# Nanobody variants against the flagellar chaperone FliS

The target was the flagellar secretion chaperone FliS from Gammaproteobacteria: MFTEESGFDAYQQVDVEAQAAAASPYQLVLMLIEGFLDTLTRAEGHMEAKRFKEKGEAIARCLDIIGGLNSALDMERGGEMAEQMNRLYDFCSLRLFEASTGNDATKLAEVREVMTNIQEGWKNFGVAHGNN

The starting nanobody, numbered sequentially rather than by an antibody scheme, was: QVQLQESGGGSVQAGGSLTLSCAASGYTYSIKIMGWFRQAPGKENEGVAAISLSLGLTTYADSVKGRFTISRDNAKDTVYLRMNSLKPEDTAIYYCASSDRPGAPFEEFDYWGQGTQVTVSS

Backbone model:
């Protein structure tokens, strides 16, 4: 479970003013995680159906999203939480790469578990701060 | 078009080491992943190792983990497979392959080299 203070400090300021004006930094992270999980579900379905080209495209998109979340971390201000998030995102990137090259659904399941836990931590942070 | 050329194959005694090289030429800026495959006599093609050129991530077949290392030249046109603690079961034709798609599975790499023979004697 992520702490409330660490959640705010874990990500760098987003320098896209129009997008930031439309949604809080909290909401932007949540939208990216939700997009990641939706795309992962598509990759799982494609892998099961042996549509390997479509699976590879979906996993590539997952890697793009998680790379964006990882690069947005403020390692200087985010402290221990940013370091933990960085390690979790690195783990997921490696597992995604392994799952894709080997068509290994068990590694996609590991990634889903990690990202779902992160999502739940972020949602709990949002409830505590009234960002539902 | 991407063209791939393997080198470094040969014969070695069990327990020995070899390093394979794969030089890429042509439209190499499009390459997102490179890998090594092998085909032993009477067996199907097997993915051995792959490296993401954009992310630096590597993966290995279970049969070679801890013994083989895939790496790239910082000049970005050459990939290596360092093979240590070689076993007779590693005897195969080794192929370099690449894909322009970072999520490509081993079965769907786009470009392939000619292959280089590795023979490991007891």
């Amino acid at each position: 479970m992520f702490t409330e203070e660490s959640g705010f400090d874990a990500y760098q300021q987003v320098d896209v003013e129009a997008q930031a004006a439309a949604a809080s930094p909290y909401q932007l992270v949540l939208m990216l995680i939700e997009g990641f999980l939706d795309t992962l579900t598509r990759a799982e379905g494609h892998m099961e159906a042996k549509r390997f080209k479509e699976k590879g495209e979906a996993i590539a998109r997952c890697l793009d999203i998680i790379g964006g979340l990882n690069s947005a971390l403020d390692m200087e201000r985010g402290g221990e939480m940013a370091e933990q998030m960085n390690r979790l995102y690195d783990f997921c990137s490696l597992r995604l790469f392994e799952a894709s090259t080997g068509n290994d659904a068990t590694k996609l399941a590991e990634v889903r578990e990690v990202m779902t836990n992160i999502q739940e931590g972020w949602k709990n942070f949002g409830v505590a701060h009234g960002n539902n | 078009q991407v063209q791939l050329q393997e080198s470094g194959g040969g014969s070695v005694q069990a327990g020995g080491s070899l390093t394979l090289s794969c030089a890429a030429s042509g439209y190499t800026y499009s390459i997102k992943i490179m890998g090594w495959f092998r085909q032993a006599p009477g067996k199907e093609n097997e993915g051995v190792a792959a490296i993401s050129l954009s992310l630096g991530l590597t993966t290995y077949a279970d049969s070679v983990k801890g013994r083989f290392t895939i790496s790239r030249d910082n000049a970005k046109d050459t990939v290596y497979l360092r093979m240590n603690s070689l076993k007779p079961e590693d005897t195969a034709i080794y192929y370099c392959a690449s894909s322009d798609r970072p999520g490509a599975p081993f079965e769907e790499f786009d470009y392939w080299g000619q292959g280089t023979q590795v023979t490991v004697s007891s």

All structures and outcomes here were computed, not measured, with each design judged at its predicted interface.

1. F106W, in the binder's CDR3 loop, outperformed the starting design in silico and became the reference. Like phenylalanine, tryptophan lay against the target's Thr101 and shared a backbone-to-backbone hydrogen bond with it. No new partner explained the gain, although the larger indole ring may have covered the same patch more fully.

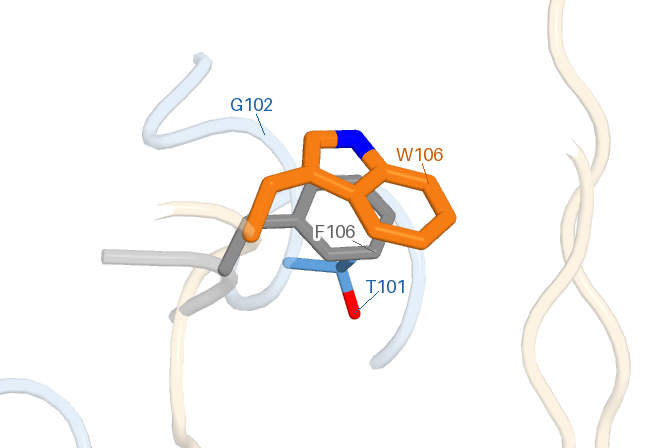
F106W beside the target's Thr101 and Gly102, with the old side chain gray, the new one orange and target residues blue. Dashes in these pictures mark polar contacts in a single prediction; the text counts only contacts that most of the models share.

2. A50R+S52D+E107D underperformed the reference by a wide margin in silico. In CDR2, Ser52 had rested against the target's Phe97 and Ala50 had grazed it, while Glu107 in CDR3 lay by the target's Asn103. The variant could not be placed reliably. A long, charged arginine may have crowded the Phe97 ring, but no replacement was tested alone.

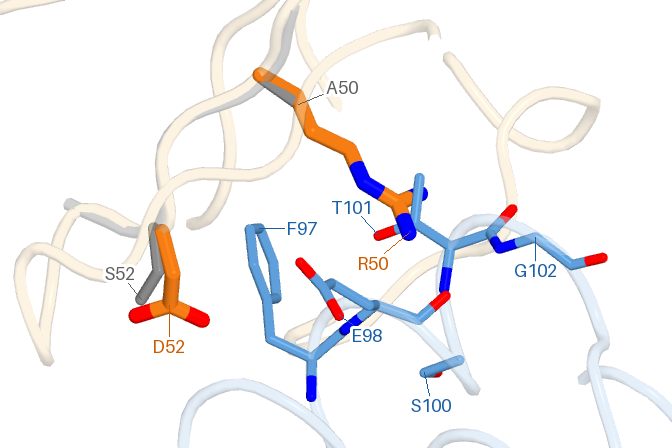
S52D and A50R, overlaid on the reference pose, near the target's Phe97, Glu98 and Thr101.

3. With T58M+T59K+W106S, the binder greatly underperformed in silico. Its Thr59 had contacted the target's Phe97, Glu98 and Thr101, with neighboring Thr58 only at the fringe. No dependable complex emerged. Exchanging compact Thr59 for lysine while removing the indole at 106 plausibly disturbed both side chains that had met the target's Thr101.

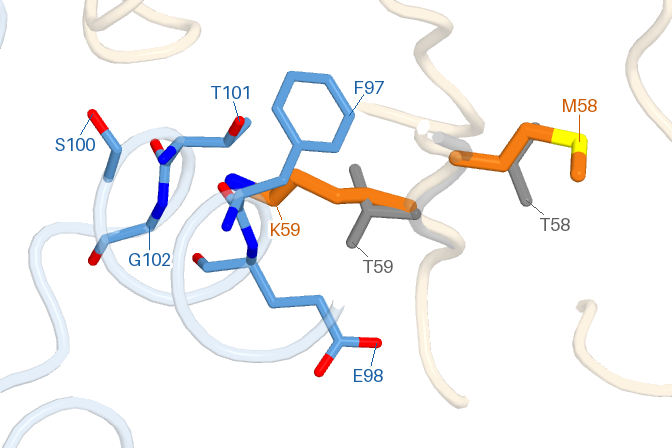
T59K and T58M on the reference pose, with the target's Phe97, Glu98 and Thr101.

4. S52R+T58W+W106F also underperformed heavily in silico, leaving the binding geometry uncertain. It put bulky side chains at two CDR2 positions near the target's Phe97, where serine and threonine had sat, and undid the favorable tryptophan beside the target's Thr101. Crowding may have compounded the cost of that reversal.

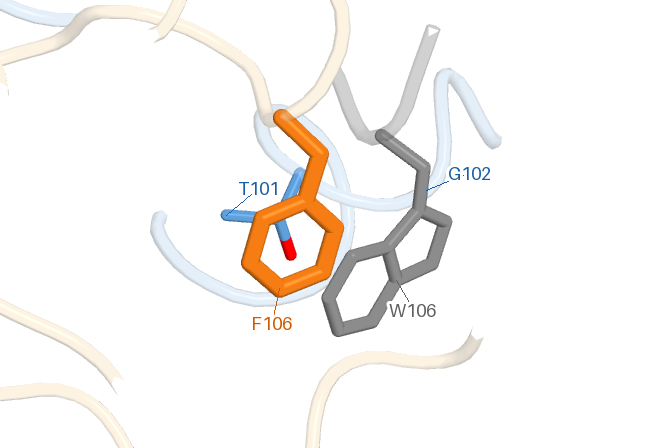
W106F next to the target's Thr101 and Gly102.

5. The CDR3 variant S99V+G103F+D110E far outperformed the reference in silico and took its place. The binder's Gly103 had offered only backbone hydrogen bonds, to the target's Lys55 and Ser100. Phenylalanine lost the first, kept the second and spread across the target's Gly56, Ile59, Ala60, Leu63, Phe97 and Ser100. Small glycine and alanine residues on a helix can leave room for a ring among larger nonpolar neighbors. Binder positions 99 and 110 had no lasting target contact before or after, so filling this space was the likeliest source of the gain, though it was not isolated.

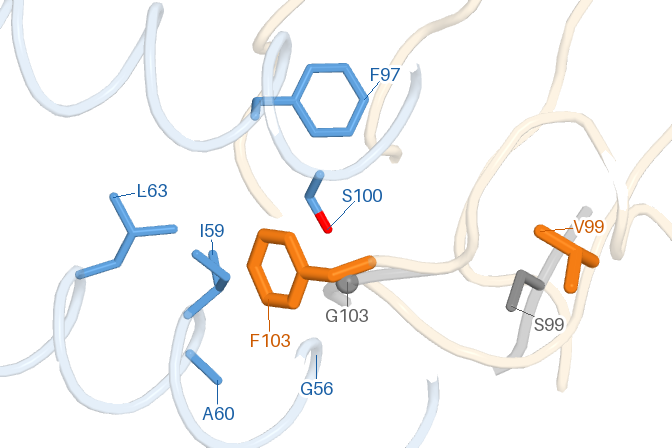
G103F and S99V, with the target's Gly56, Ile59, Ala60, Leu63, Phe97 and Ser100.

6. Y29D, in CDR1, roughly matched the reference in silico and was not kept. Neither tyrosine nor aspartate engaged the target consistently, which probably explained why so sharp a change in size and charge mattered so little.

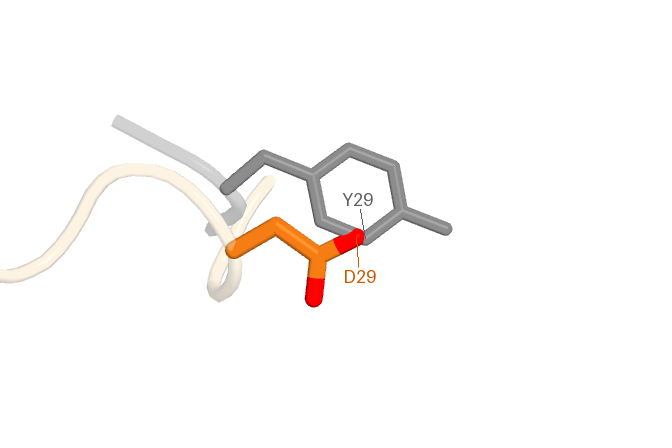
Y29D, with no target residue near enough to be drawn.

7. Combining I33L+L57I+W106F made the binder underperform severely in silico. Ile33 in CDR1 had leaned on the target's Phe97, and Leu57 in CDR2 on the target's Ser93 and Phe97. The variant had no trustworthy pose. Leucine and isoleucine differ only in branching, so shape may have mattered around that ring, but the simultaneous loss of the binder's Trp106 prevented a firm conclusion.

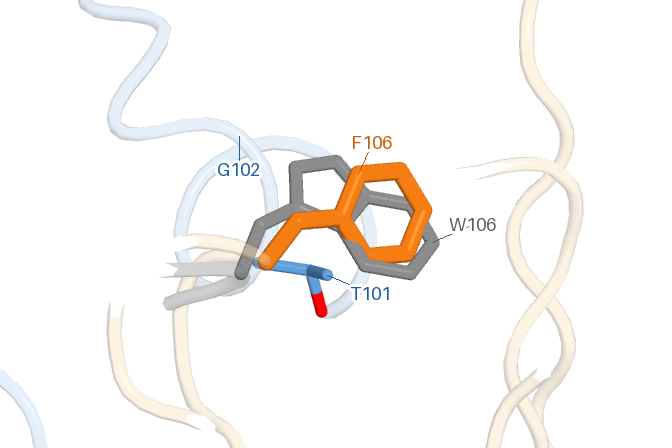
W106F, superimposed on the reference pose, by the target's Thr101 and Gly102.

8. T59R+A104S+E108L underperformed substantially in silico, and its position on FliS was unresolved. In the reference, binder Thr59 met the target's Phe97, Glu98 and Thr101, binder Ala104 brushed the target's Ser100 and Thr101, and binder Glu108 lay against the target's Phe52. Arginine might seem a natural partner for Glu98, but, like lysine earlier, it may have been too long for the threonine's site.

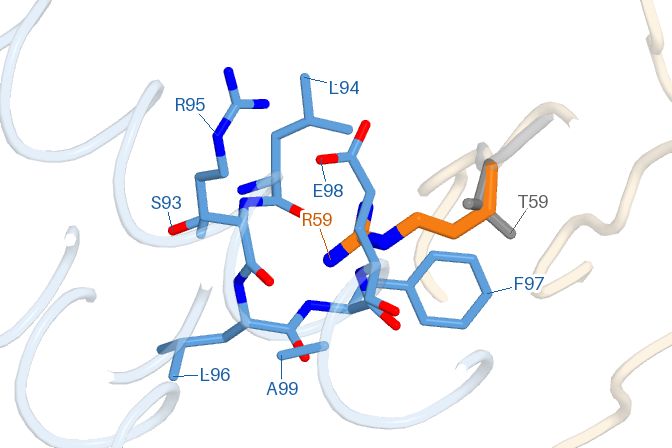
T59R on the reference pose, alongside the target's helix from Ser93 to Ala99.

9. In silico, I51F+F103E+P105I underperformed by a large margin. The binder's Ile51 had only skimmed the target's Phe97, whereas its Pro105 had rested on the target's Phe52 and Asn103. No reliable arrangement was found for the variant. The most obvious liability was glutamate at binder position 103, which brought a charge to the largely nonpolar surface that phenylalanine had covered.

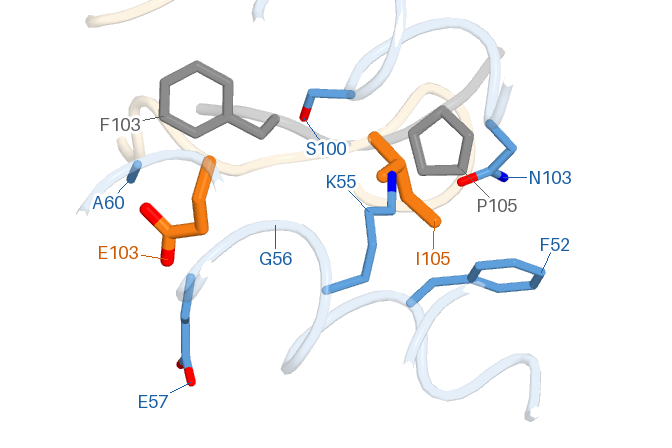
F103E and P105I, with the target's Phe52, Lys55, Gly56, Ala60 and Ser100.

10. The variant I33Y+S52G+T58N greatly underperformed in silico and gave no convincing complex. All three binder positions had bordered the target's Phe97, Ile33 and Ser52 closely and Thr58 loosely. Enlarging one close neighbor while removing the side chain of another may have spoiled the fit around the ring.

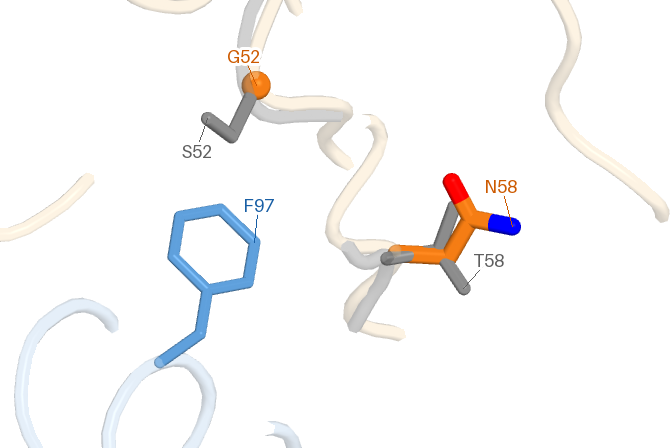
T58N and S52G, laid over the reference pose, near the target's Phe97.

11. L55P+T58I+P105E likewise underperformed sharply in silico, with no settled placement. The binder's Leu55 and Thr58 had made only glancing contacts, the former with the target's Leu63. Proline could have distorted CDR2, while glutamate at binder position 105 put a charge where a nonpolar ring had met the target's Phe52. These possibilities could not be separated.

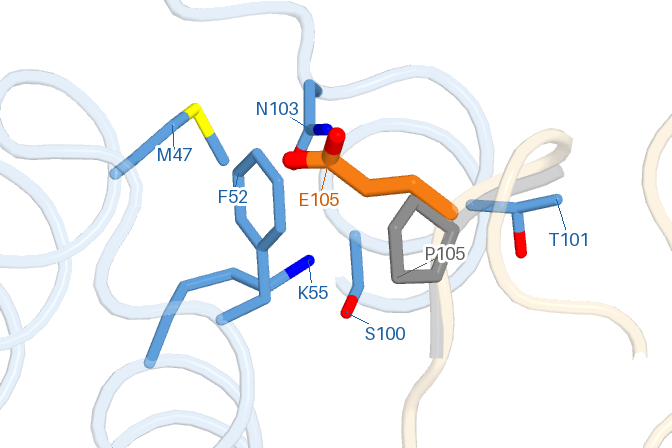
P105E on the reference pose, among the target's Phe52, Lys55, Thr101 and Asn103.

12. W106H alone was enough to make the binder underperform drastically in silico. Tryptophan had covered the target's Thr101 and hydrogen-bonded to it through the backbone, whereas the histidine variant could not be positioned with confidence. Histidine has the same backbone groups, so its smaller, more polar ring presumably failed to supply the packing that supported this part of CDR3.

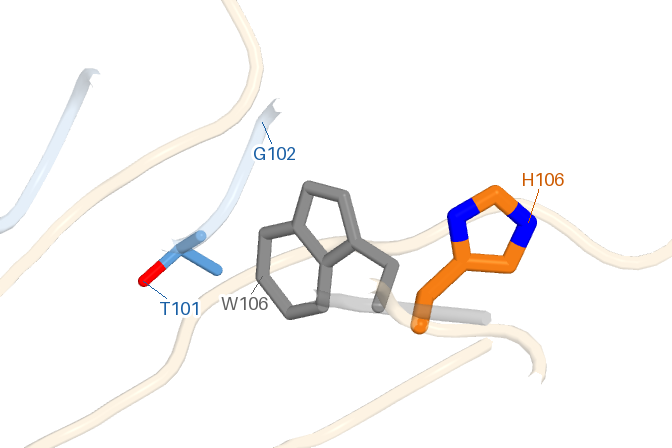
W106H, overlaid on the reference pose, beside the target's Thr101 and Gly102.

13. T58P+R101K+F103I underperformed the reference heavily in silico. The binder's Pro58 gained a closer contact with the target's Leu94, while its Lys101 lost arginine's light touch on the target's Phe52 and Lys53. Isoleucine at 103 still reached the target's Gly56, Ala60, Leu63, Phe97 and Ser100, but lost Ile59 and the backbone hydrogen bond to Ser100. A branched aliphatic group thus seemed a poor substitute for a flat ring, although the other replacements may have contributed.

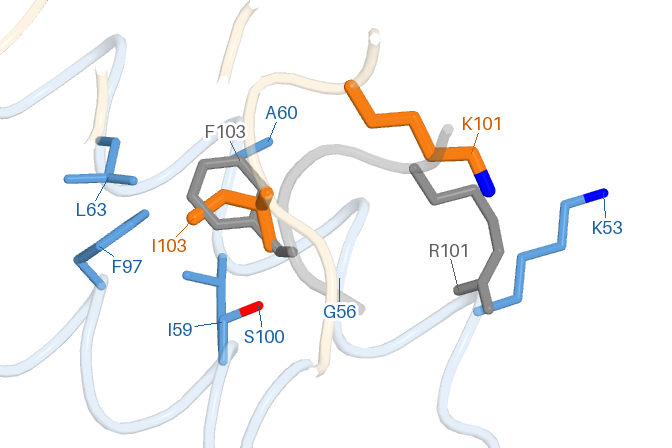
F103I and R101K, with the target's Lys53, Ile59, Leu63, Phe97 and Ser100.

14. S52D+F103Y+P105V outperformed the reference in silico, and all three replacements were carried forward. The binder's Tyr103 kept a ring against the target's Ile59, Ala60, Leu63 and Phe97, and made backbone hydrogen bonds with the target's Lys55 as well as Ser100. Valine at 105 retained the target's Phe52 and exchanged its Asn103 for Thr101. Aspartate at 52 lay against the target's Phe97 as serine had, showing that this replacement, also present in variant 2, could be accommodated. The binder's Leu55 and Leu57 also closed onto the target's Leu63. The gain may therefore have been shared among several adjustments.

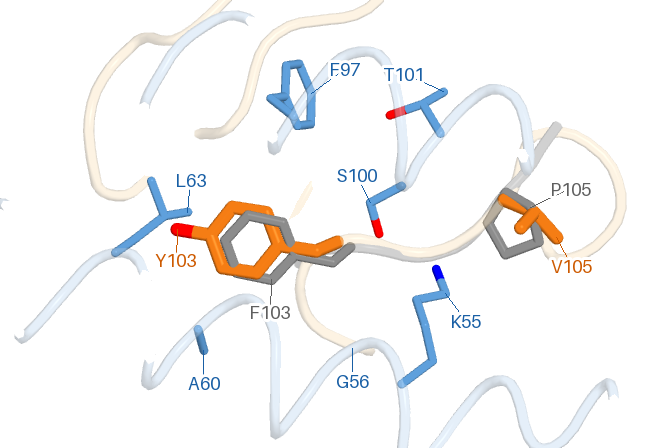
F103Y and P105V, with the target's Lys55, Leu63, Phe97, Ser100 and Thr101.

15. Against this new reference, L57F+T58S+R101Q underperformed severely in silico. The binder's Leu57 had bridged the target's Leu63, Ser93 and Phe97, and its Arg101 had lain along the target's Lys53. The variant's contacts could not be established. A rigid phenyl ring may have fitted the leucine's space badly, and glutamine may have fallen short of the arginine's reach.

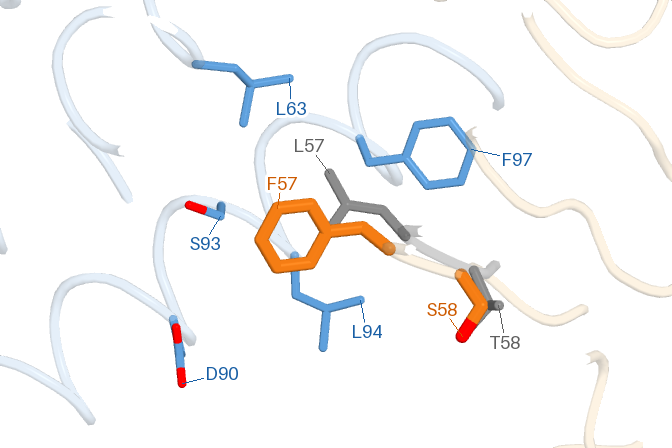
L57F and T58S near the target's Leu63, Ser93, Leu94 and Phe97.

16. Y103L+W106L+E108N underperformed by a wide margin in silico and yielded no credible pose. It removed the binder's aromatic rings from the target's Ile59–Phe97 patch and from its Thr101, and shortened the side chain beside the target's Phe52. Leucine preserved nonpolar character but probably could not reproduce the broad surfaces of tyrosine and tryptophan.

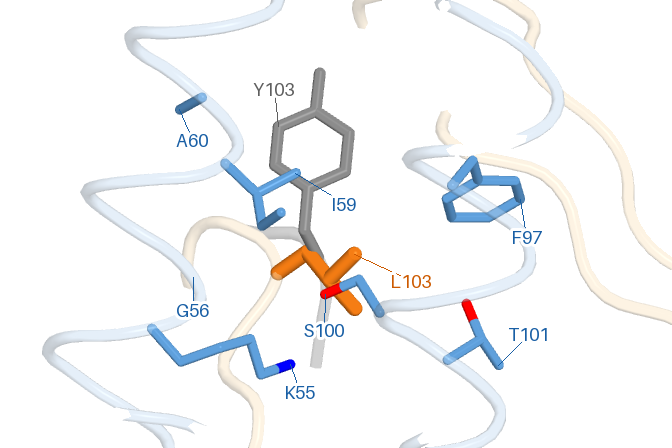
Y103L, set on the reference pose, among the target's Lys55, Ile59, Ala60 and Phe97.

17. With T58I+T59N+P102A, the design greatly underperformed in silico. The binder's Ile58 remained peripheral, and its residue 102 shifted a faint contact from the target's Gly56 to Ala60. Asparagine at 59 still met the target's Phe97 and Glu98, but hydrogen-bonded to Thr101 instead of packing against it. Elsewhere, the binder's Tyr103 lost its backbone hydrogen bond with the target's Lys55. The new bond apparently did not offset the losses, though these modest changes explained the size of the drop only in part.

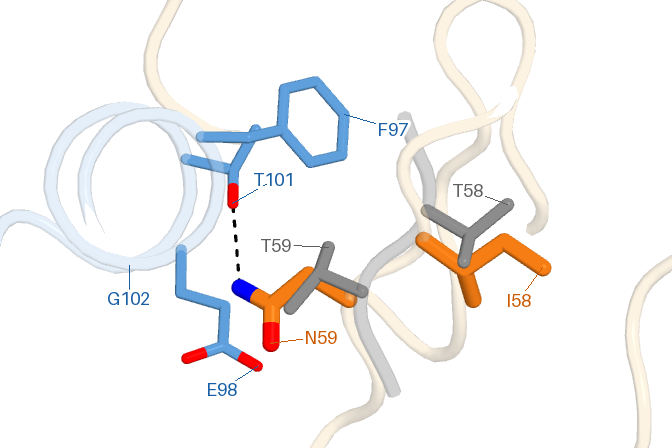
T59N and T58I, with the target's Phe97, Glu98, Thr101 and Gly102.

The best design overall was variant 14, which carried S52D+S99V+G103Y+P105V+F106W+D110E. It far outperformed the starting nanobody in silico, and its interface was predicted with confidence.

Its sequence was: QVQLQESGGGSVQAGGSLTLSCAASGYTYSIKIMGWFRQAPGKENEGVAAIDLSLGLTTYADSVKGRFTISRDNAKDTVYLRMNSLKPEDTAIYYCASVDRPYAVWEEFEYWGQGTQVTVSS

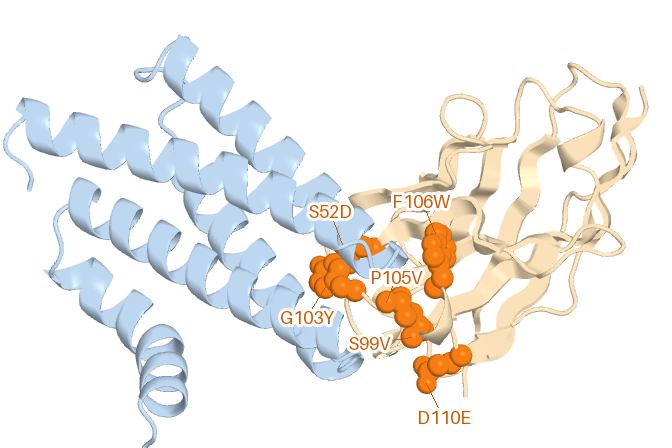
The whole final complex, with the target pale blue, the binder pale orange and side chains that differ from the start as orange spheres.

On this helical face of FliS, the predictions favored two aromatic side chains in CDR3. Binder position 103 did best with tyrosine or phenylalanine over the target's Ile59, Ala60, Leu63 and Phe97, together with a backbone hydrogen bond to its Ser100. At binder position 106, against the target's Thr101, single replacements favored tryptophan over phenylalanine and strongly over histidine. Nearby, the better designs met the target's Phe52 with Glu108 and a compact nonpolar valine or proline at 105.

The predictions also favored a close fit around the target's Phe97, supplied by the binder's Ile33, Leu57, Thr59 and a small serine or aspartate at 52, with Leu55 and Leu57 reaching the target's Leu63. They disfavored variants with bulky or long cationic residues around that ring, glutamate at binder position 103 or 105, or aliphatic substitutes for the CDR3 aromatics. Because those replacements came in combinations, their individual penalties remained inferences.